Substitutions in a nanobody designed against a Eubacteriales MmcQ/YjbR family DNA-binding protein

Target sequence: MTGRELTGLCLTWPDAYEDYPFGDEWAVLRHRGTHKIFAMVFEREGKLLMNLKCEPMQAEFWRKVHPQVTPGYHMNKTHWNTIDVNGGLEEETLRGMIDHSWELTAPRERRKSR

Starting nanobody (VHH) sequence: ELQLVESGGGLVQAGGSLTVSCAASGRTDSIYIMAWSRQAPGKERELVAGIVNDGKKVYADTVKGRFTISRDNAKNTLYLQMNSLKPEDTAMYYCAAMVRSRRFGGGFKSYWGQGTQVTVSG

In silico complex, binder last:
Amino acid sequence: MTGRELTGLCLTWPDAYEDYPFGDEWAVLRHRGTHKIFAMVFEREGKLLMNLKCEPMQAEFWRKVHPQVTPGYHMNKTHWNTIDVNGGLEEETLRGMIDHSWELTAPRERRKSR
Amino acid sequence: ELQLVESGGGLVQAGGSLTVSCAASGRTDSIYIMAWSRQAPGKERELVAGIVNDGKKVYADTVKGRFTISRDNAKNTLYLQMNSLKPEDTAMYYCAAMVRSRRFGGGFKSYWGQGTQVTVSG
């Protein structure tokens, strides 16, 4: 998966838009209304990486189960993970992590219906 | 809707053993992960052990070799066998489950039980 494909995937979530506050190296995915960040996409040392917000218990669990998941790079490490996107995670798991981050950062009145 | 109910907590002397259980009911077919976490007074909640639906188990370093997580899929019940208990293991123990969502995007949602108190004296 390329950075462009990954950014495109993130844009399929409701009200998502991409922003480049630090130039082209870091894509920042935000909620349109509040502008809160739900994902960051970047490359480092030849790896495609993504920062996602995560409930602390889930974050700790993902880090223990998946070597592709590490504490958030340049983020609060209690609430954010860094994912090695091409490191062998199942796509369903990756999509679930993106959705979880999106939900955590969404305005309360805009939470998805169940 | 998924519901989680813990049981089996109590008072035990240091060096003793205790098993806590978590019964899951409702939408149990969507459970991807079940886990135990704990919260001691004045401390943050921490992961103790977890089990993925494929059987993979994980443990916090502080409990490895002393605690064993297991799951009875027929009864939808999660267990935590705690051996060689220490006063530092005193906490409220919470059952948690991570469930696949059926909504657009395919996300994961966490469910928590009410907790069961484990107190280790001595």
């Amino acid at each position: 998966m390329t950075g462009r494909e990954l950014t495109g995937l993130c844009l399929t979530w409701p009200d998502a838009y991409e922003d480049y506050p630090f130039g082209d190296e870091w894509a920042v995915l935000r909620h349109r209304g509040t502008h809160k960040i739900f994902a960051m996409v970047f490359e480092r040392e030849g790896k495609l990486l993504m920062n996602l917000k995560c409930e602390p218990m889930q974050a700790e669990f993902w880090r223990k189960v998946h070597p592709q998941v590490t504490p958030g790079y340049h983020m609060n490490k209690t609430h954010w993970n860094t994912i090695d996107v091409n490191g062998g995670l199942e796509e369903e798991t990756l999509r679930g992590m993106i959705d979880h981050s999106w939900e955590l950062t969404a305005p309360r009145e805009r939470r998805k219906s169940r | 809707e998924l519901q989680l109910v813990e049981s089996g907590g109590g008072l035990v002397q240091a060096g003793g053993s205790l098993t806590v259980s978590c019964a899951a009911s409702g939408r149990t077919d969507s459970i991807y992960i079940m886990a135990w976490s704990r919260q001691a007074p004045g401390k943050e909640r921490e992961l103790v052990a977890g089990i993925v639906n494929d059987g993979k188990k994980v443990y916090a370093d502080t409990v490895k070799g002393r605690f064993t997580i297991s799951r009875d899929n027929a009864k939808n019940t999660l267990y935590l066998q705690m051996n060689s208990l220490k006063p530092e293991d005193t906490a409220m123990y919470y059952c948690a489950a991570m469930v696949r969502s059926r909504r657009f995007g395919g996300g994961f949602k966490s469910y928590w039980g009410q907790g069961t108190q484990v107190t280790v004296s001595g």

Numbering is sequential along each chain rather than by an antibody scheme. The site is mostly helical. In the starting complex, target Met57, Phe61, Trp62 and Val65 form a hydrophobic patch that meets binder residues from all three CDR loops, along with framework Leu47 and Trp112. The binder's CDR3 also reaches polar groups: Ser110 hydrogen-bonds to target Glu55 and Gln58, Arg100 pairs with target Glu92, and Arg103 forms salt bridges with target Asp99 and Glu103.

All structures and binding effects here come from computation, and only experiments could confirm them. Each mutant is compared with the template, the best design up to that point.

1. G50W is expected to leave affinity about the same. Gly50, in CDR2, only grazes target Phe61, whereas tryptophan lies against target Phe61 and Lys64. Meanwhile, binder Val52 and Lys56 give up interactions with target Val65, and binder Val58 loses target Lys64. The large ring appears to trade existing contacts for new ones, and the starting design remains the template.

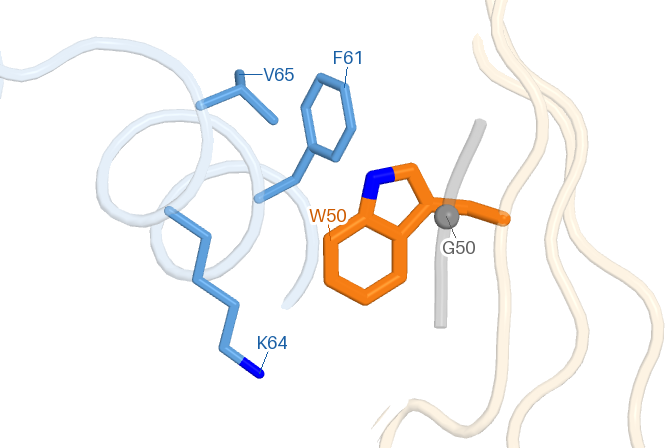
G50W, with the old side chain in gray, the new one in orange, and target Phe61, Lys64 and Val65 in blue. Dashes in these pictures mark polar contacts in a single prediction; the description keeps to bonds found in a majority of the models.

2. F108K is predicted to diminish binding and is not kept. In the template, this CDR3 phenylalanine rests on target Thr93 and Gly96, where the glycine leaves room for a ring against the helix. The mutant cannot be placed reliably on the target, so its contacts are unknown, but a flexible, charged lysine is plausibly a poor replacement for a flat hydrophobic group.

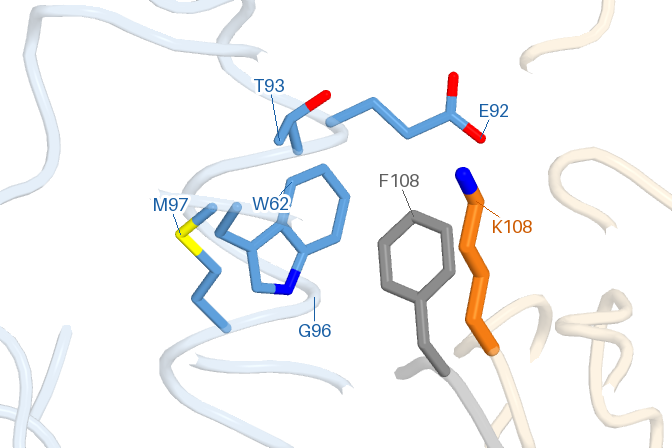
F108K, overlaid on the template's pose, with target Trp62, Glu92, Thr93, Gly96 and Met97.

3. V58D+R103H is expected to reduce affinity. Binder Val58, in CDR2, sits against target Phe61, Lys64 and Val65, and Arg103 pairs with target Asp99 and Glu103. Aspartate would bring charge into a largely nonpolar contact, while histidine would probably give up the salt bridges. No dependable binding geometry emerges, and the effects cannot be separated. Neither substitution is retained.

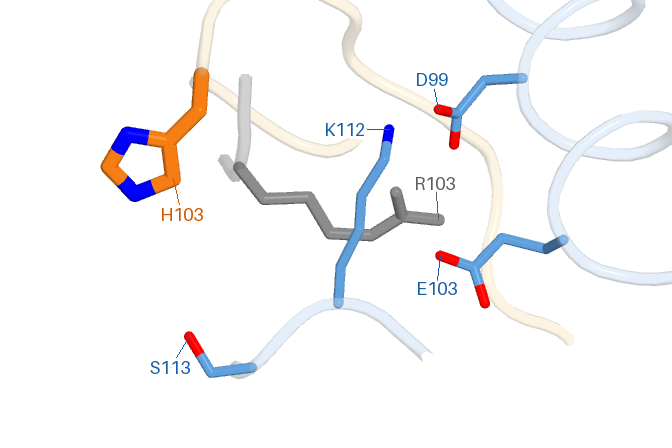
R103H, superimposed on the template's pose, with target Asp99, Glu103, Lys112 and Ser113.

4. R27Q makes little difference to predicted binding. Neither arginine nor glutamine at this CDR1 position keeps a lasting contact with the target, so the charge seems unimportant to the interface. The template is unchanged.

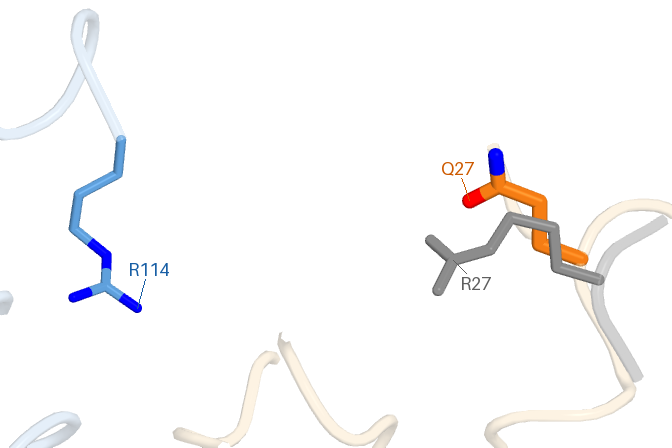
R27Q, shown with target Arg114.

5. With Y111F, expected affinity stays about level, and the template keeps tyrosine. This CDR3 ring makes no persistent target contact with or without its hydroxyl. Elsewhere, binder Arg103 loses its salt bridge to target Glu103 at no evident cost, suggesting that this pairing contributes little.

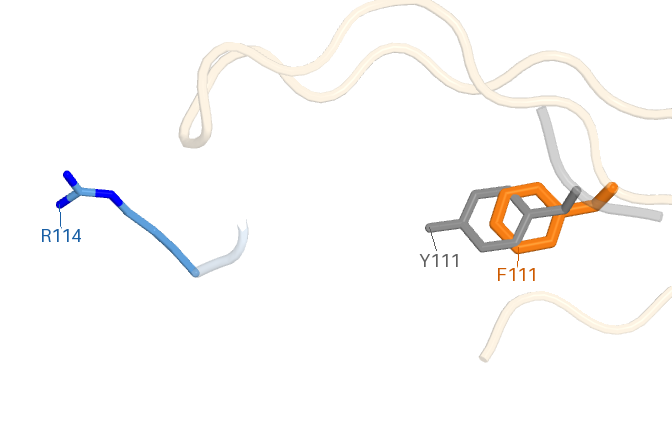
Y111F, shown with target Arg114.

6. R103S is predicted to boost binding and becomes the template. The arginine's salt bridges to target Asp99 and Glu103 disappear, and serine only brushes Asp99, while binder Arg100 gains a hydrogen bond to the backbone of target Glu92. These contacts do not fully explain the gain. Possibly the cost of ordering and desolvating a long arginine outweighs its charge pairing, and a small residue lets CDR3 settle more easily.

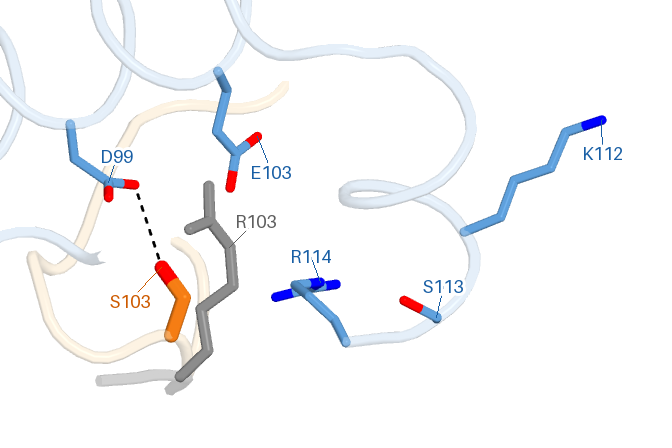
R103S, with target Asp99, Glu103, Lys112, Ser113 and Arg114.

7. S110N is expected to reduce affinity, so serine stays. Asparagine still hydrogen-bonds to target Glu55 and Gln58, and binder Leu47 picks up contact with target Met57. However, the backbone of binder Phe108 loses its hydrogen bond to target His100. Fitting the longer amide between the same partners may displace the neighboring part of CDR3.

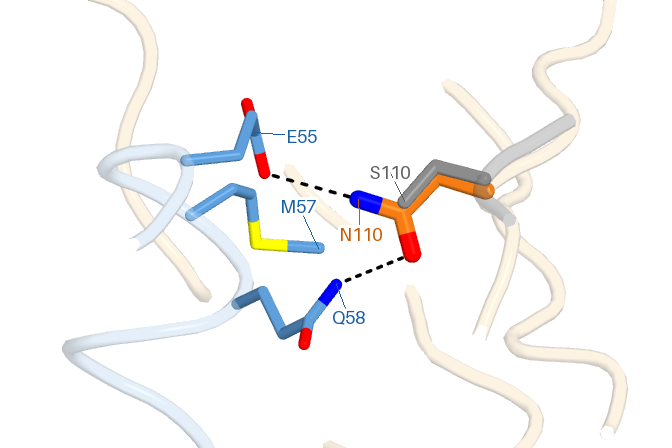
S110N beside target Glu55, Met57 and Gln58.

8. M98I is expected to enhance affinity and is carried forward. Methionine at this CDR3 position touches target Gln58 and Trp62, whereas isoleucine retains only Gln58, so added contact is not the explanation. A β-branched side chain is still hydrophobic but has fewer conformations, which may steady the base of the loop.

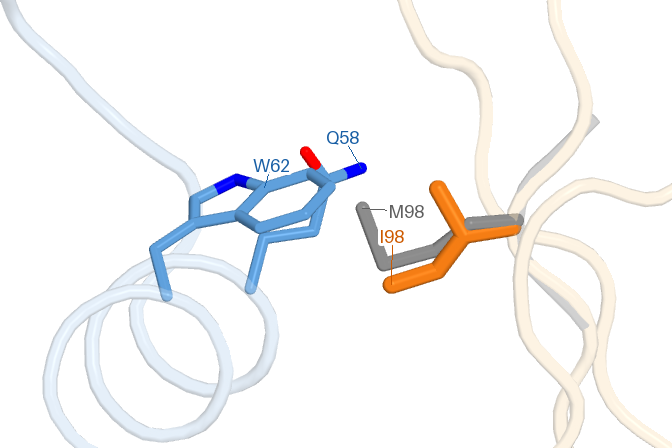
M98I beside target Gln58 and Trp62.

9. Together, G107A+S110T are predicted to boost binding, and both enter the template. Ala107 preserves the backbone hydrogen bond to target Asp99 and adds packing against target Asp99, His100 and Glu103. Thr110 preserves the hydrogen bonds to target Glu55 and Gln58. Binder Ile98 now reaches target Trp62, and the backbone of binder Gly106 bonds to target Asp99. Each substitution adds a methyl group that may tighten the fit without sacrificing polar contacts, although neither can be credited alone.

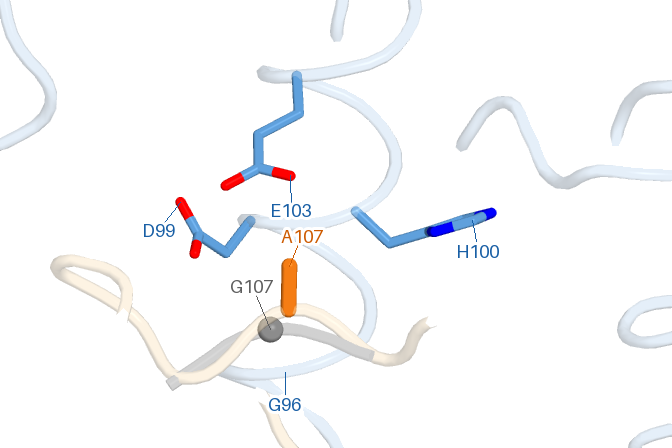
G107A, with target Gly96, Asp99, His100 and Glu103.

10. G105Y is predicted to diminish binding sharply and is discarded. Gly105, in CDR3, bonds through its backbone to target Asp99. Tyrosine instead lies against target Trp13 and Asp99 and hydrogen-bonds to the backbone of target Thr12. Binder Phe104 loses its hold on target Thr12 and Trp13, and binder Gly106 its bond to target Asp99. The new ring apparently displaces its neighbor and disturbs a closely fitted turn.

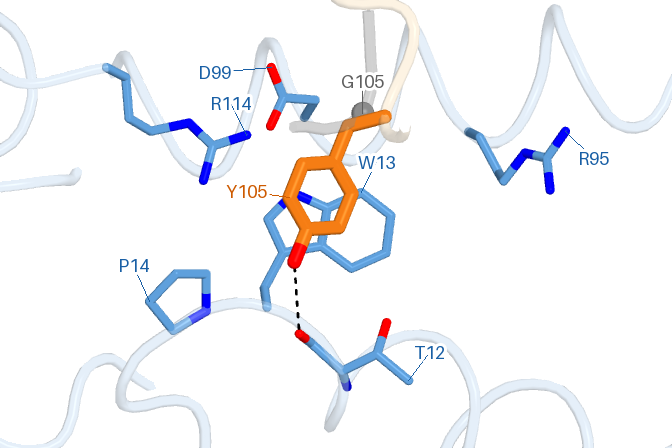
G105Y among target Thr12, Trp13, Pro14, Arg95, Asp99 and Arg114.

11. No appreciable change in affinity is expected from Y32H, which is not adopted. Either ring at this CDR1 position rests on target Trp62, although in the mutant binder Ile98 no longer touches that tryptophan. The position seems to tolerate a smaller, more polar aromatic group.

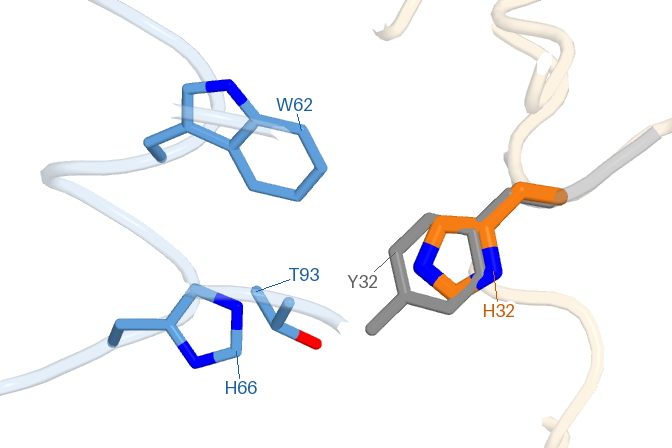
Y32H, with target Trp62, His66 and Thr93.

12. T110Y is expected to reduce affinity greatly. Tyrosine leans on target Met57 and Gln58 but forfeits threonine's hydrogen bonds to target Glu55 and Gln58, probably because its hydroxyl lies too far from the backbone. Binder Tyr32 gains a bond to target His66, and binder Arg100 switches from target Glu92 to Thr93. Binder Val52 and Ser103 lose interactions with target Phe61 and Asp99, respectively, suggesting a shift across the interface. Threonine stays.

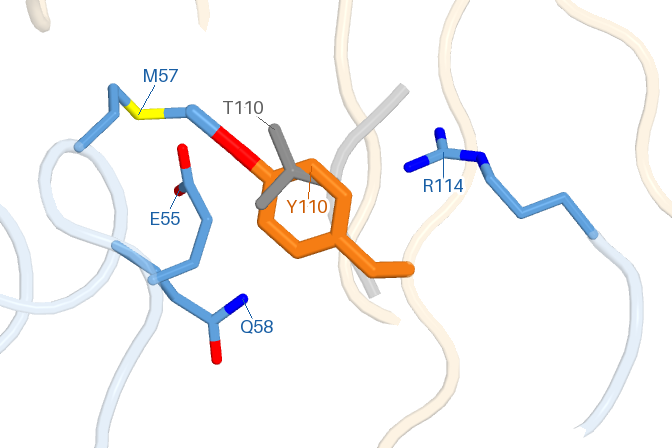
T110Y, with target Glu55, Met57, Gln58 and Arg114.

13. S103R, which restores the starting residue, is predicted to diminish binding substantially. In the current template, Ser103 hydrogen-bonds to target Asp99. Arginine does not recover its earlier salt bridges and instead engages target Arg114 through packing and a backbone hydrogen bond. Binder Phe104 loses target Thr12 and Trp13, and binder Lys56 loses packing with target Val65. The loop seems poorly able to accommodate a long side chain here, and serine is retained.

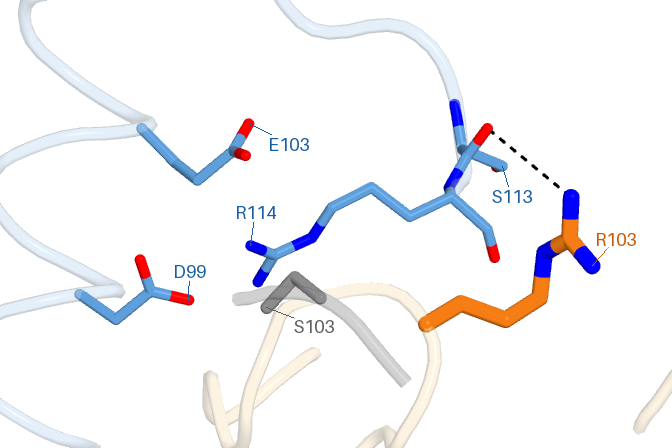
S103R, with target Asp99, Glu103, Ser113 and Arg114.

14. For S103P, a large reduction in affinity is expected, and the template stands. Proline makes no stable target contact, so serine's bond to target Asp99 is gone. Binder Gly105 also loses its bond to that aspartate, and binder Phe104 leaves target Thr12 and Trp13. Compactness alone is apparently insufficient: proline lacks a hydrogen-bond donor and restricts the backbone.

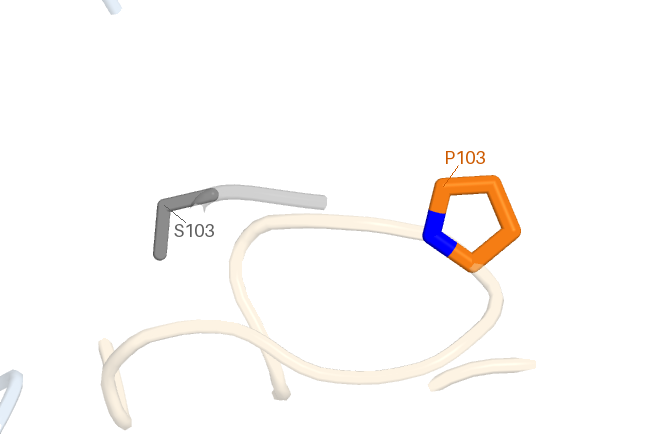
S103P, with the template overlaid on the mutant's pose and no target residue near enough to draw.

15. R100S+K109S is predicted to diminish binding severely. In CDR3, Ser100 fails to replace the arginine's hydrogen bond to the backbone of target Glu92. Lys109 only skims target Gln58 and Glu103, and Ser109 skims Gln58 alone. Binder Ile98, Ser103 and Phe104 also lose contacts with target Trp62, Asp99 and Thr12, respectively. Lost reach or lost positive charge near an acidic surface could be responsible, but the individual effects are unresolved. Both substitutions are dropped.

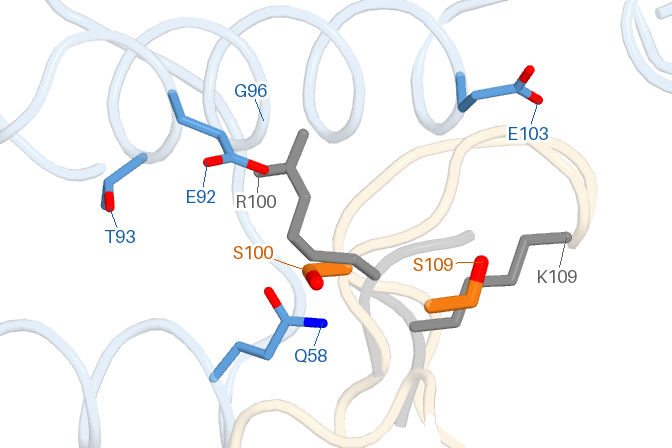
R100S+K109S, with target Gln58, Glu92, Thr93, Gly96 and Glu103.

16. F104P is expected to reduce affinity markedly and is not kept. The phenylalanine covers target Thr12 and Trp13, whereas proline finds no lasting partner. Binder Ser103, Gly105 and Gly106 all lose their hydrogen bonds to target Asp99. Removing the ring and constraining the backbone may both help to undo the turn.

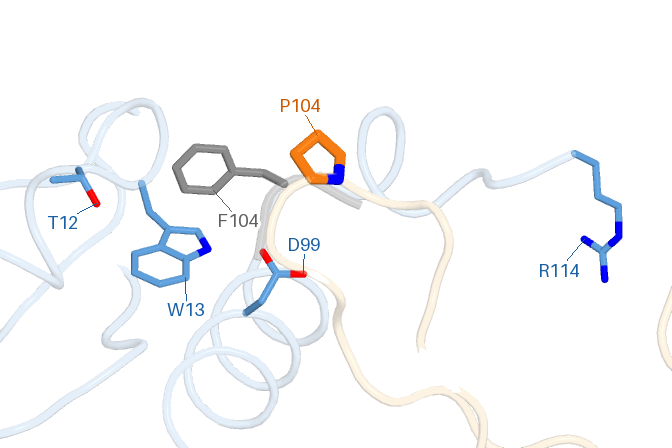
F104P, with target Thr12, Trp13, Asp99 and Arg114.

17. Predicted binding is greatly diminished by G105L, so glycine remains. Leucine contacts target Trp13 and Asp99, and binder Phe108 gains target Met97. Yet binder residues 103, 105 and 106 stop hydrogen-bonding to target Asp99, and binder Phe104 loses target Thr12. The resemblance to G105Y suggests that this turn needs glycine's small size or backbone freedom.

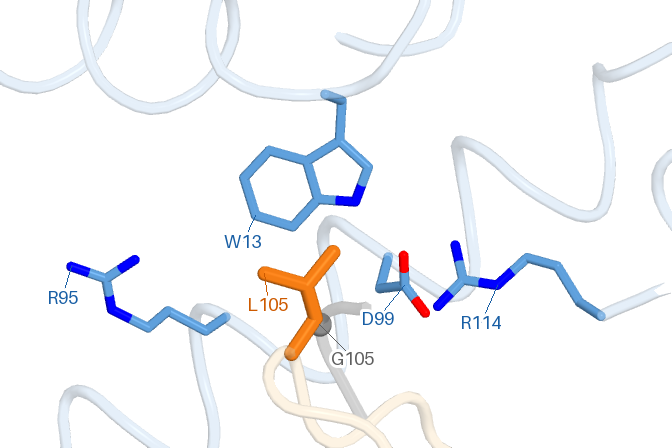
G105L, with target Trp13, Arg95, Asp99 and Arg114.

18. T110N is predicted to diminish binding and is set aside. As with S110N, the hydrogen bonds to target Glu55 and Gln58 survive. Binder Tyr32 gains a bond to target His66, but binder Val52 and Lys56 lose packing with target Phe61 and Val65, respectively. Asparagine again seems to satisfy the local partners at the expense of fit elsewhere.

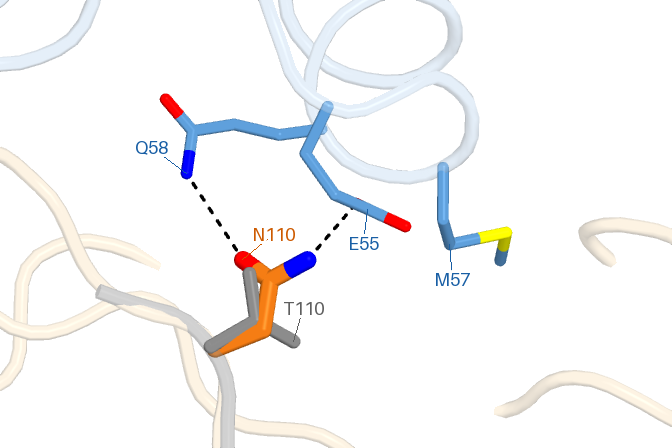
T110N beside target Glu55, Met57 and Gln58.

19. I33A is expected to enhance affinity and joins the template. In CDR1, isoleucine touches target Phe61 and Trp62, while alanine touches only Phe61. Binder Leu47 gains a backbone hydrogen bond to target Glu60 but loses target Lys64. Binder Lys56 loses its bond to the target Val65 backbone, and binder Ala107 its contact with target Glu103. The contacts offer no clear explanation, though less bulk may let the nanobody seat more comfortably.

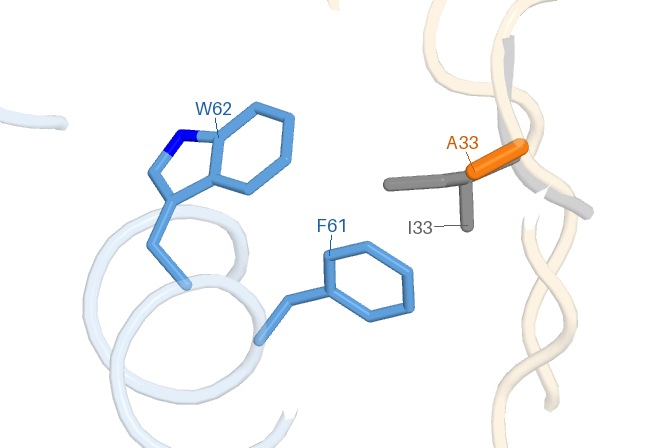
I33A beside target Phe61 and Trp62.

The best design overall carries I33A+M98I+R103S+G107A+S110T. It is predicted to bind far better than the starting nanobody, and its interface is modelled with confidence.

Final sequence: ELQLVESGGGLVQAGGSLTVSCAASGRTDSIYAMAWSRQAPGKERELVAGIVNDGKKVYADTVKGRFTISRDNAKNTLYLQMNSLKPEDTAMYYCAAIVRSRSFGGAFKTYWGQGTQVTVSG

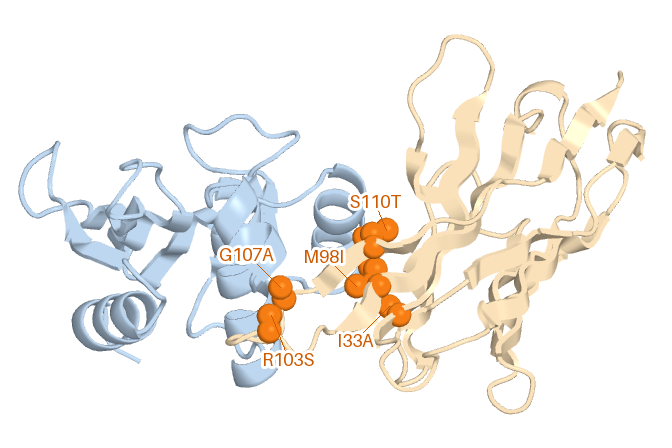
The final complex, with the target in pale blue, the binder in pale orange and side chains that differ from the start as orange spheres.

The predictions favor a binder that covers the hydrophobic patch with moderately sized side chains. Binder Ala33, Leu47, Val52, Val58 and Ile98 surround target Phe61, with alanine preferred to isoleucine at 33 and isoleucine to methionine at 98. Binder Trp112 covers target Met57, and tyrosine or histidine at binder position 32 suits target Trp62. Binder Phe108 spans target Trp62, Thr93 and Gly96, where lysine is disfavored. Extra bulk at binder position 50 brings no expected benefit.

They also favor a compact CDR3 turn around target Asp99: serine at binder position 103, phenylalanine at 104 against target Thr12 and Trp13, and Gly105, Gly106 and Ala107 supplying backbone hydrogen bonds. Binder position 110 is best served by a short hydroxyl side chain, threonine or serine, facing target Glu55 and Gln58. The binder changes to avoid are arginine at 103, proline at 103 or 104, bulk at 105, asparagine or tyrosine at 110, and the pairs V58D+R103H and R100S+K109S. On this target, predicted affinity appears to depend more on preserving the fit of the loop than on adding large side chains.